# Antibody Fv variants against SpoVG

The starting design is an antibody Fv that sits across strands and loops of the bacterial putative septation protein SpoVG. Every structure here is predicted, and every statement about binding is inferred from those predictions, with nothing measured.

Target sequence: MEITDIQFRHLNEEGRLRALVSVTFDRTFAVHDIKVIDGPERLFLAMPSRRMPDGRYRDIVHPVGSEMREKLEQAVLKEYRQTVESRNG

Starting design: VH: EVQLVESGGGLVQPGGSLRLSCAASGFTFEEYYMNWVRQAPGKGLEWVGQIENFEHDGTTHYAESVKGRFTISRDDSKNSLYLQMNSLKTEDTAVYYCARLEYGGEYGMDYWGQGTTVTVSS VL: DIVMTQTPLSLSVTPGQPASISCKSSQSVLDIGGINLLNWVLQKPGQSPQRLIYEASNRASGVPDRFSGSGSGTDFTLKISRVEAEDVGVYYCMQGYHGDTFGQGTKLEIK

Predicted starting complex, target first:
């Protein structure tokens, strides 16, 4: 499964939520509202989620397995940093 | 490698308090929901509670049997999960495990620590 | 609270023979997305619990294919096609739909 497009919708350099992202896979399947989160240790991705009846959040979509998880994160965060750097430059 | 190591167990009298810790390594701790699960001697597993990740402000959830007495917290900068146990009862005697929830809750607890033993006895 | 009821509570099996464990929930654990929030966990003697099955039927990484899960809604089954000596321990089902609750456990022994 290949990442074929990454589009940033809301870019912030402040606060916890740094961006909303749309990612297209194999040119045929798009996921919206992936989040770039500024965590205490590093930036990371959070998947779109819904609130369960017991009040807990659950992801509605996510990569399966560590290989795909790492691939998605590396691609999106690389593109995010390049995009932010380009706007500030 | 993912590792979870519990500590802080011991002997305590009924009505007492105890704080357990779980040290995490080998993964980005702030991304994960974390759980406490306990096992009384000779009994089955019992979920104690859960804390959500940094995205969801570390929101906590508890089993009815411990609500109001136990408090789960986390320190993402120290890769640490905590369980504060107050007003302890003999029924709280158990091995306490911390367990990582694989992304968002639907995949269950994929890694467990070795456990720490709490004994509540006069 | 969702109550999880396992049967049998104890199972003694000759090596190479199949085993089957039932788990029933007091309420459906099928979420709106059509996913059963039902897990199977094994605790081998003297060890911490380990995940076997998630979403009712998906094997966790490293779990042999002789383990299979099935069912939906309120009725779930764990099957071991050919029991081996290393499969001894206590098997728990767990729901993640509303709170997290475990079944009572099923102890598997070798005859």
């Amino acid at each position: 499964m290949e990442i074929t497009d990454i589009q940033f919708r809301h870019l912030n350099e402040e606060g916890r939520l740094r961006a909303l992202v749309s990612v297209t896979f194999d040119r045929t399947f798009a996921v919206h509202d992936i989040k770039v989160i500024d965590g205490p240790e590093r930036l990371f991705l959070a998947m779109p989620s819904r609130r369960m009846p017991d009040g807990r959040y659950r992801d509605i979509v996510h990569p399966v397995g560590s290989e795909m998880r790492e691939k998605l994160e590396q691609a999106v965060l690389k593109e995010y940093r390049q995009t932010v750097e380009s706007r500030n430059g | 490698e993912v590792q979870l190591v519990e500590s802080g167990g011991g002997l305590v009298q009924p009505g007492g308090s105890l704080r357990l810790s779980c040290a995490a390594s080998g993964f980005t701790f702030e991304e994960y929901y974390m759980n406490w699960v306990r096992q009384a001697p000779g009994k089955g597993l019992e979920w104690v509670g859960q804390i959500e990740n940094f995205e969801h402000d570390g929101t906590t959830h508890y089993a009815e049997s411990v609500k109001g007495r136990f408090t789960i917290s986390r320190d993402d900068s120290k890769n640490s999960l905590y369980l504060q146990m107050n007003s302890l009862k003999t029924e709280d005697t158990a091995v306490y495990y911390c367990a990582r929830l694989e992304y968002g809750g639907e995949y269950g607890m994929d890694y467990w620590g070795q456990g720490t033993t709490v004994t509540v006895s006069s | 609270d969702i109550v999880m009821t396992q049967t049998p509570l104890s199972l003694s099996v000759t090596p190479g023979q199949p085993a089957s464990i039932s788990c029933k929930s007091s309420q459906s654990v099928l979420d709106i997305g059509g996913i059963n929030l039902l897990n199977w966990v094994l605790q081998k003697p003297g060890q911490s619990p380990q995940r076997l099955i998630y979403e009712a039927s998906n094997r966790a990484s490293g779990v042999p294919d002789r383990f299979s899960g099935s069912g939906s809604g309120t009725d779930f089954t764990l099957k071991i096609s050919r029991v081996e000596a290393e499969d001894v321990g206590v098997y728990y089902c767990m729901q993640g739909y509303h709170g997290d609750t475990f079944g009572q456990g099923t102890k598997l022994e070798i005859k």

Binder residues carry the prefix H: (heavy chain) or L: (light chain), and residues without a prefix belong to the target. Numbering is sequential along each chain.

CDR-H1 lies along the target's P40 to F44 stretch. CDR-H2 reaches the same patch and forms salt bridges with R16 and K35, while CDR-H3 meets R58, H62 and the helix residue R69. The light chain covers the region from R50 to R58, sharing R56 with the heavy chain. Each mutant is compared with the working design, the best one so far.

1. H:H56I, in CDR-H2, weakens the modelled interaction and is dropped. The histidine rests against the strand residue Y57. The mutant gives no reliable pose, so its contacts cannot be read. A flat ring may suit Y57 better than a branched aliphatic side chain does.

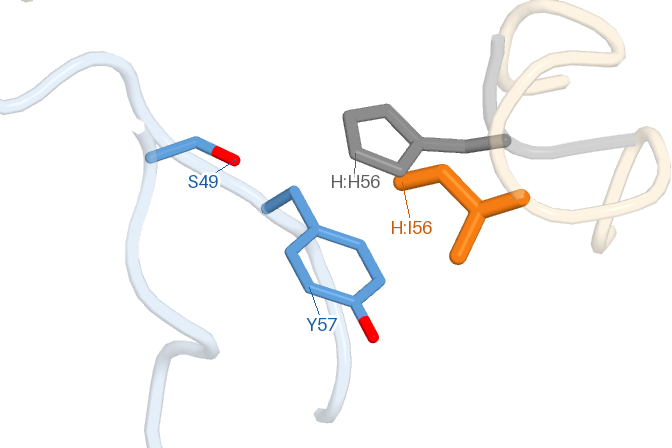
H:H56I laid onto the earlier design's pose near S49 and Y57, with the old side chain gray, the new one orange and target residues blue. In every panel, a dashed line is a polar contact in that particular model; only those that persist from model to model count as bonds in the text.

2. With H:F54M in CDR-H2, the modelled interaction stays about the same, and the working design keeps phenylalanine. The ring lies against R16, I37, G39, P40 and F44. Methionine reaches all of these except I37 and retains the backbone hydrogen bond to R16, though H:T28 loses its hydrogen bond to R42. A long, flexible hydrophobic side chain seems able to stand in for the ring.

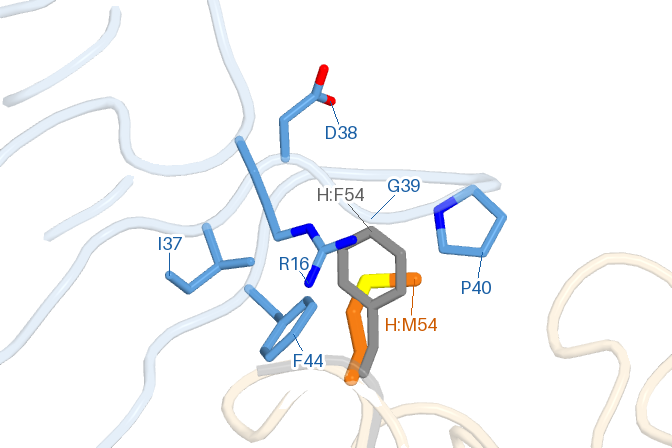
H:F54M among R16, I37, G39, P40 and F44.

3. H:E30F, in CDR-H1, makes the modelled interaction stronger and joins the working design. Glutamate touches P40, E41 and F44 and hydrogen-bonds to the E41 backbone, whereas phenylalanine contacts only P40 and F44. Elsewhere, H:E55 gains contact with I37, and L:Y97 with P53. The nonpolar surface of P40 and F44 probably prefers an aromatic neighbour to a carboxylate, especially with the acidic E41 so close.

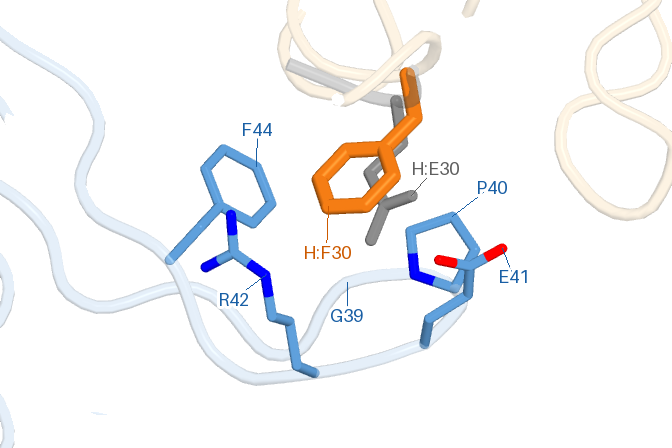
H:E30F beside P40, E41, R42 and F44.

4. The modelled interaction is essentially unchanged by L:I32D in CDR-L1, which is not kept. Isoleucine only grazes R50, and aspartate finds no lasting partner, despite having the opposite charge to that arginine. H:F54 also loses contact with I37. Placing an acid near a base does not guarantee a salt bridge.

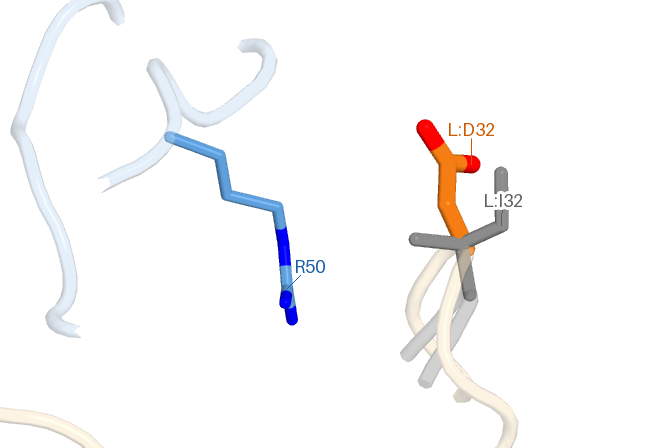
L:I32D near R50.

5. H:Y103G, in CDR-H3, gives a weaker modelled interaction, so tyrosine stays. In the working design its ring lies against H62 and R69, while glycine only brushes D59 and H62. Contacts of H:E55 with I37 and H:D76 with P40 also disappear, although L:Y97 picks up M52. The likely cost is the lost ring surface, perhaps along with a more flexible loop.

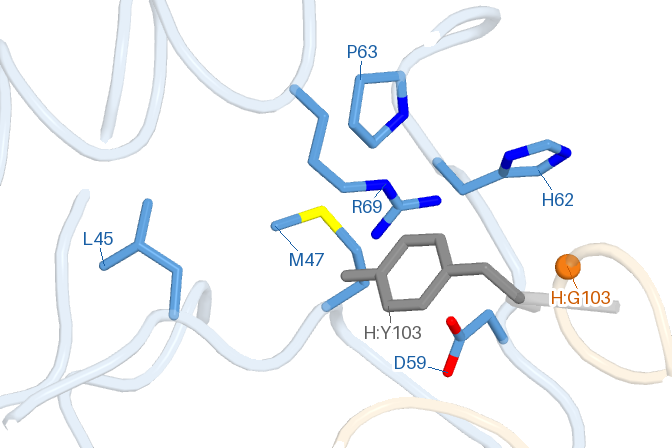
H:Y103G with D59, H62, P63 and R69.

6. After L:Y97L in CDR-L3, the modelled interaction holds roughly level, and the working design is unchanged. Leucine meets P53 as tyrosine does, while the adjacent L:H98 loses contact with D54. This proline contact appears to need no aromatic ring or hydroxyl.

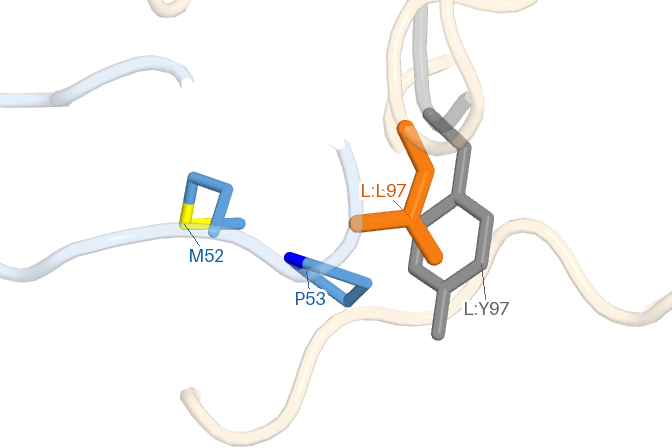
L:Y97L beside M52 and P53.

7. The modelled interaction gets much stronger with L:G99L in CDR-L3, and the mutation is carried forward. Glycine offers only backbone hydrogen bonds to D54 and R56. Leucine keeps them and lays a side chain against the loop residue D54. H:E106 gains a hydrogen bond to H62 but leaves R58, and both the L:D31 salt bridge to R50 and the L:Y97 contact with P53 are lost. Leucine may help by covering more surface and shielding the backbone bonds from water, though these mixed changes do not fully explain so large a gain.

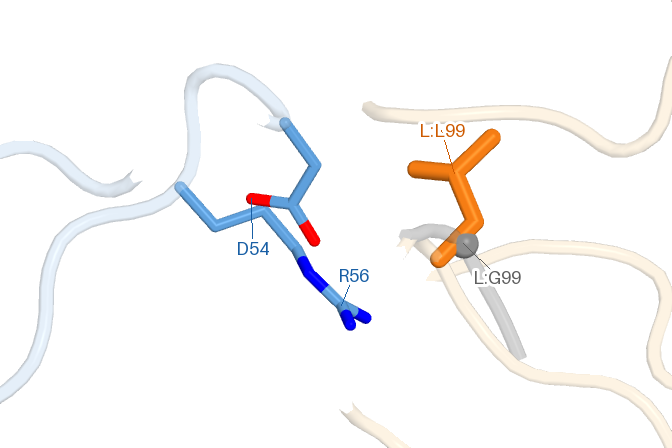
L:G99L with D54 and R56.

8. H:F54A leaves the modelled interaction weaker and is set aside. Alanine retains the backbone hydrogen bond to R16 and still touches P40 and F44, but the packing against R16, I37 and G39 is gone. Around it, H:E55 shifts from I37 to F44 and H:F30 reaches R42, while L:D31 regains its salt bridge to R50. A methyl group seems too small to span the patch that phenylalanine covers.

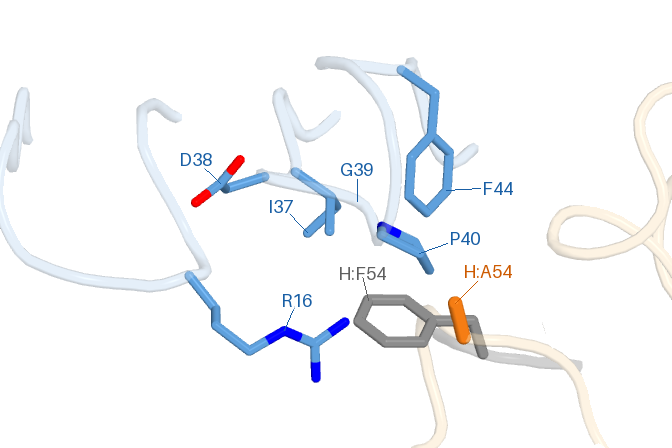
H:F54A among R16, I37, G39, P40 and F44.

9. L:I32D, now made on the working design that carries L:G99L, weakens the modelled interaction and is not adopted. As in mutant 4, a glancing contact with R50 gives way to no stable contact. This time L:L99 also loses its backbone hydrogen bond to R56. That indirect loss may explain why a mutation that is neutral in one background is costly in another.

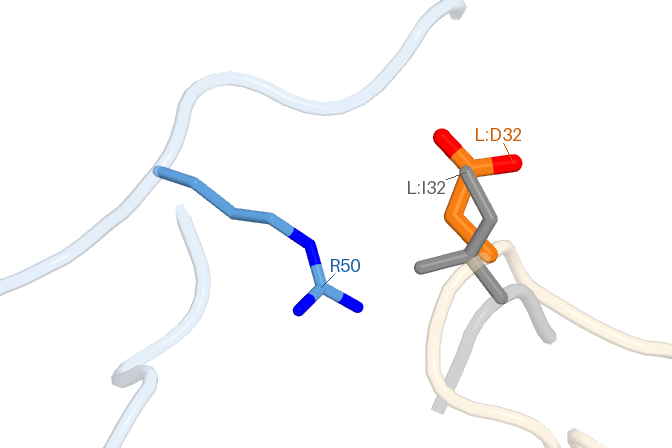
L:I32D and the target's R50.

10. With L:D100W in CDR-L3, the modelled interaction becomes much weaker, and aspartate is retained. Its salt bridge to the strand residue R56 is replaced by a marginal tryptophan contact. H:Q50 also loses both its hydrogen bond and its packing with R56. New contacts with Y57, from H:Y33 and H:E52, do not compensate. The bulky, uncharged ring probably disrupts the way the heavy and light chains hold this arginine together.

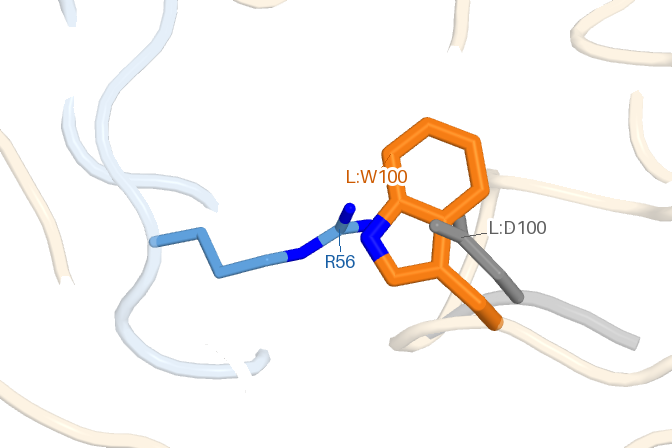
L:D100W next to R56.

11. H:Y33F, in CDR-H1, strengthens the modelled interaction and enters the working design. Tyrosine hydrogen-bonds to the Y57 backbone. Phenylalanine packs against Y57 instead, H:E52 takes over the bond to that backbone, and L:L99 gains packing with R56. Removing the hydroxyl apparently lets the ring fit better without leaving the target backbone unpaired.

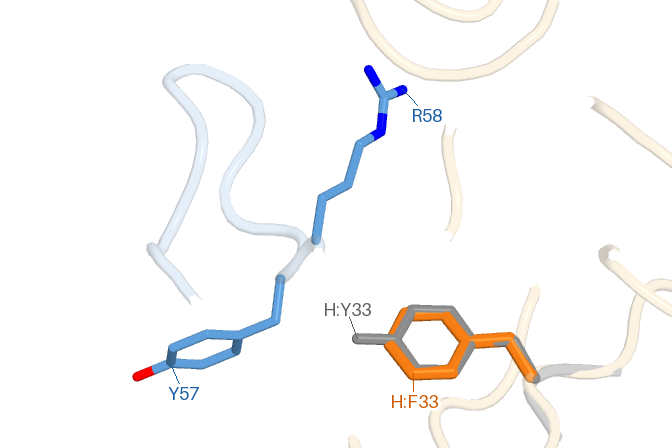
H:Y33F beside Y57 and R58.

12. A weaker modelled interaction follows H:F54I, so phenylalanine remains. Like alanine, isoleucine keeps P40, F44 and the backbone bond to R16 but stops packing against R16, I37 and G39. H:E55 loses its own backbone bond to R16 and its I37 contact, and H:Q50 loses its bond to R56, while H:F30 gains R42. Since methionine is tolerated and still reaches R16 and G39, length and shape seem to matter beyond hydrophobicity.

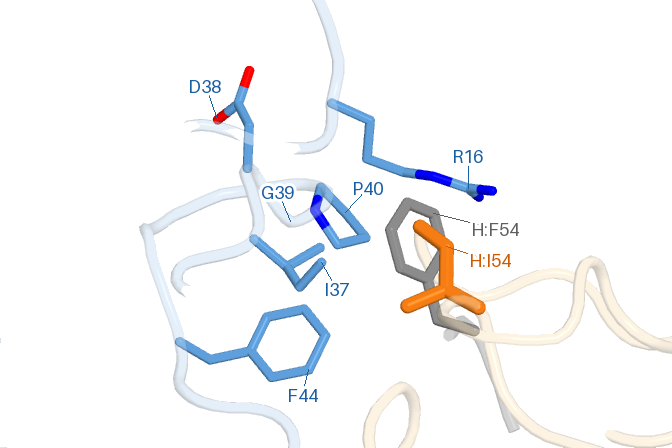
H:F54I among R16, I37, G39, P40 and F44.

13. H:Y103H makes the modelled interaction far weaker and is discarded. Tyrosine by now spans H62, P63 and R69. Histidine touches only R69, to which it hydrogen-bonds. H:Y32 loses its bond to R69 and L:L99 its backbone bond to R56, although H:E31 gains a salt bridge with R42. Taken with the glycine mutant, this suggests that broad coverage by a large ring is worth more here than an added polar bond.

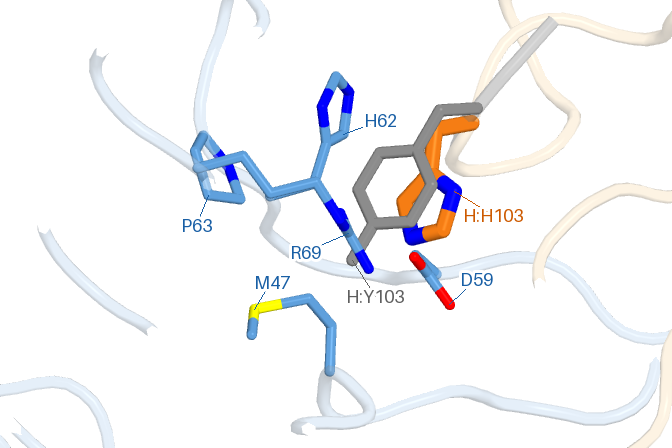
H:Y103H with M47, D59, H62, P63 and R69.

14. The modelled interaction weakens with H:E106P in CDR-H3, and glutamate stays. Glutamate rests on the loop residue H62 and hydrogen-bonds to it, whereas proline makes no consistent target contact. H:Y107 gains R58, but L:L99 stops packing against R56. Losing the hold on H62 is the simplest explanation, and proline may also constrain the loop.

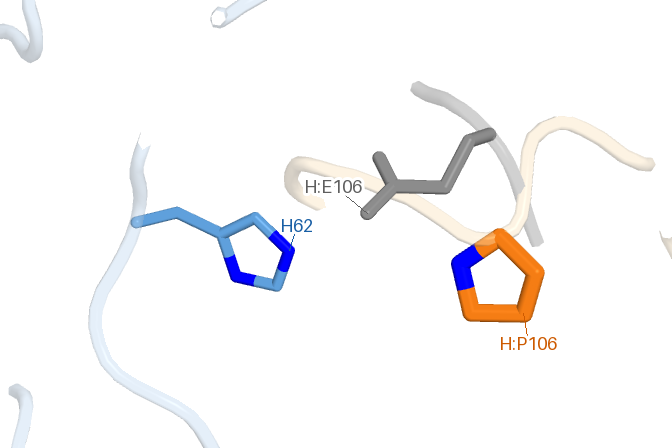
H:E106P near H62.

15. H:E55W, in CDR-H2, sharply weakens the modelled interaction and is not kept. Glutamate forms a salt bridge with K35 and touches I37 and A46, though it sits near the like-charged D59. Tryptophan keeps the backbone bond to R16 and lies against K35, I37, F44 and A46, but cannot pair with the lysine's charge. H:Q50 and L:L99 also lose hydrogen bonds to R56. The wider packing seems a poor trade for these polar contacts.

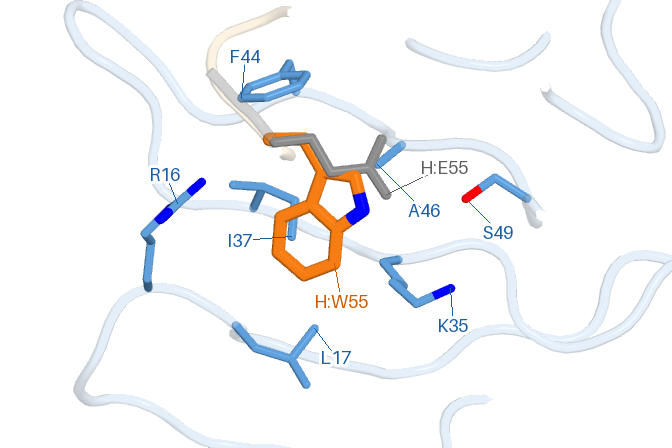
H:E55W with R16, K35, I37, F44 and A46.

16. Under H:Q50E in CDR-H2, the modelled interaction gets weaker, so the working design keeps glutamine. Both side chains lie against R56, and the glutamine hydrogen bond becomes a salt bridge, while L:L99 loses its backbone bond to that residue. R56 already pairs with L:D100, so another carboxylate may crowd the site with negative charge and cost more to remove from water than it returns.

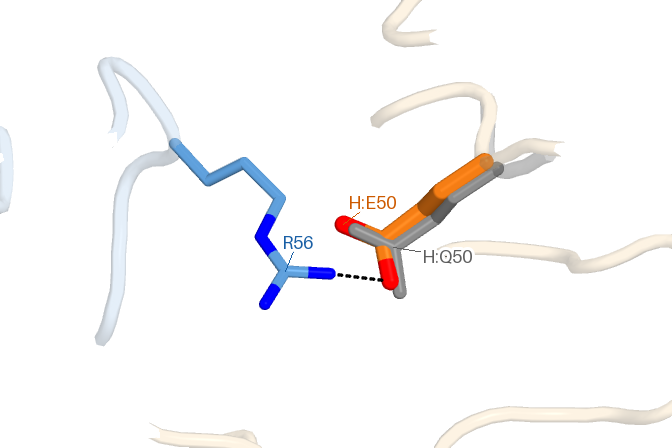
H:Q50E next to R56.

The best design overall carries H:E30F, H:Y33F and L:G99L. Its modelled interaction is much stronger than that of the starting design, and its interface is predicted with confidence.

Final design: VH: EVQLVESGGGLVQPGGSLRLSCAASGFTFFEYFMNWVRQAPGKGLEWVGQIENFEHDGTTHYAESVKGRFTISRDDSKNSLYLQMNSLKTEDTAVYYCARLEYGGEYGMDYWGQGTTVTVSS VL: DIVMTQTPLSLSVTPGQPASISCKSSQSVLDIGGINLLNWVLQKPGQSPQRLIYEASNRASGVPDRFSGSGSGTDFTLKISRVEAEDVGVYYCMQGYHLDTFGQGTKLEIK

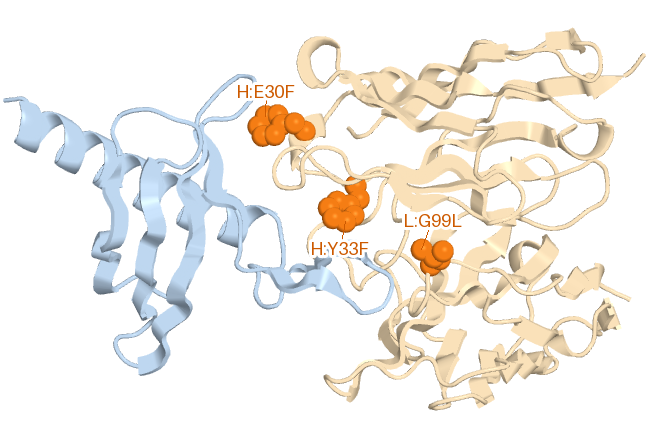
The whole final complex, with the target pale blue, the binder pale orange and the side chains that differ from the start as orange spheres.

Against SpoVG, the predictions favor large side chains on the patch around P40 and F44: phenylalanine over glutamate at H:30, and phenylalanine or methionine at H:54, long enough to reach R16 and G39. They also favor phenylalanine at H:33 against Y57, leucine at L:99 over D54 and R56, and tyrosine at H:103 across H62, P63 and R69. Histidine is preferred to isoleucine at H:56, while L:97 accepts either tyrosine or leucine.

The favored polar partners are aspartate at L:100 with a neutral glutamine at H:50 for R56, glutamate at H:55 for K35, and glutamate at H:106 for H62. The predictions argue against trading the salt bridges to R56 and K35 for tryptophan bulk, shortening the reach of H:54 or H:103, placing proline at H:106, or adding an acid at H:50 or L:32 simply because an arginine is nearby.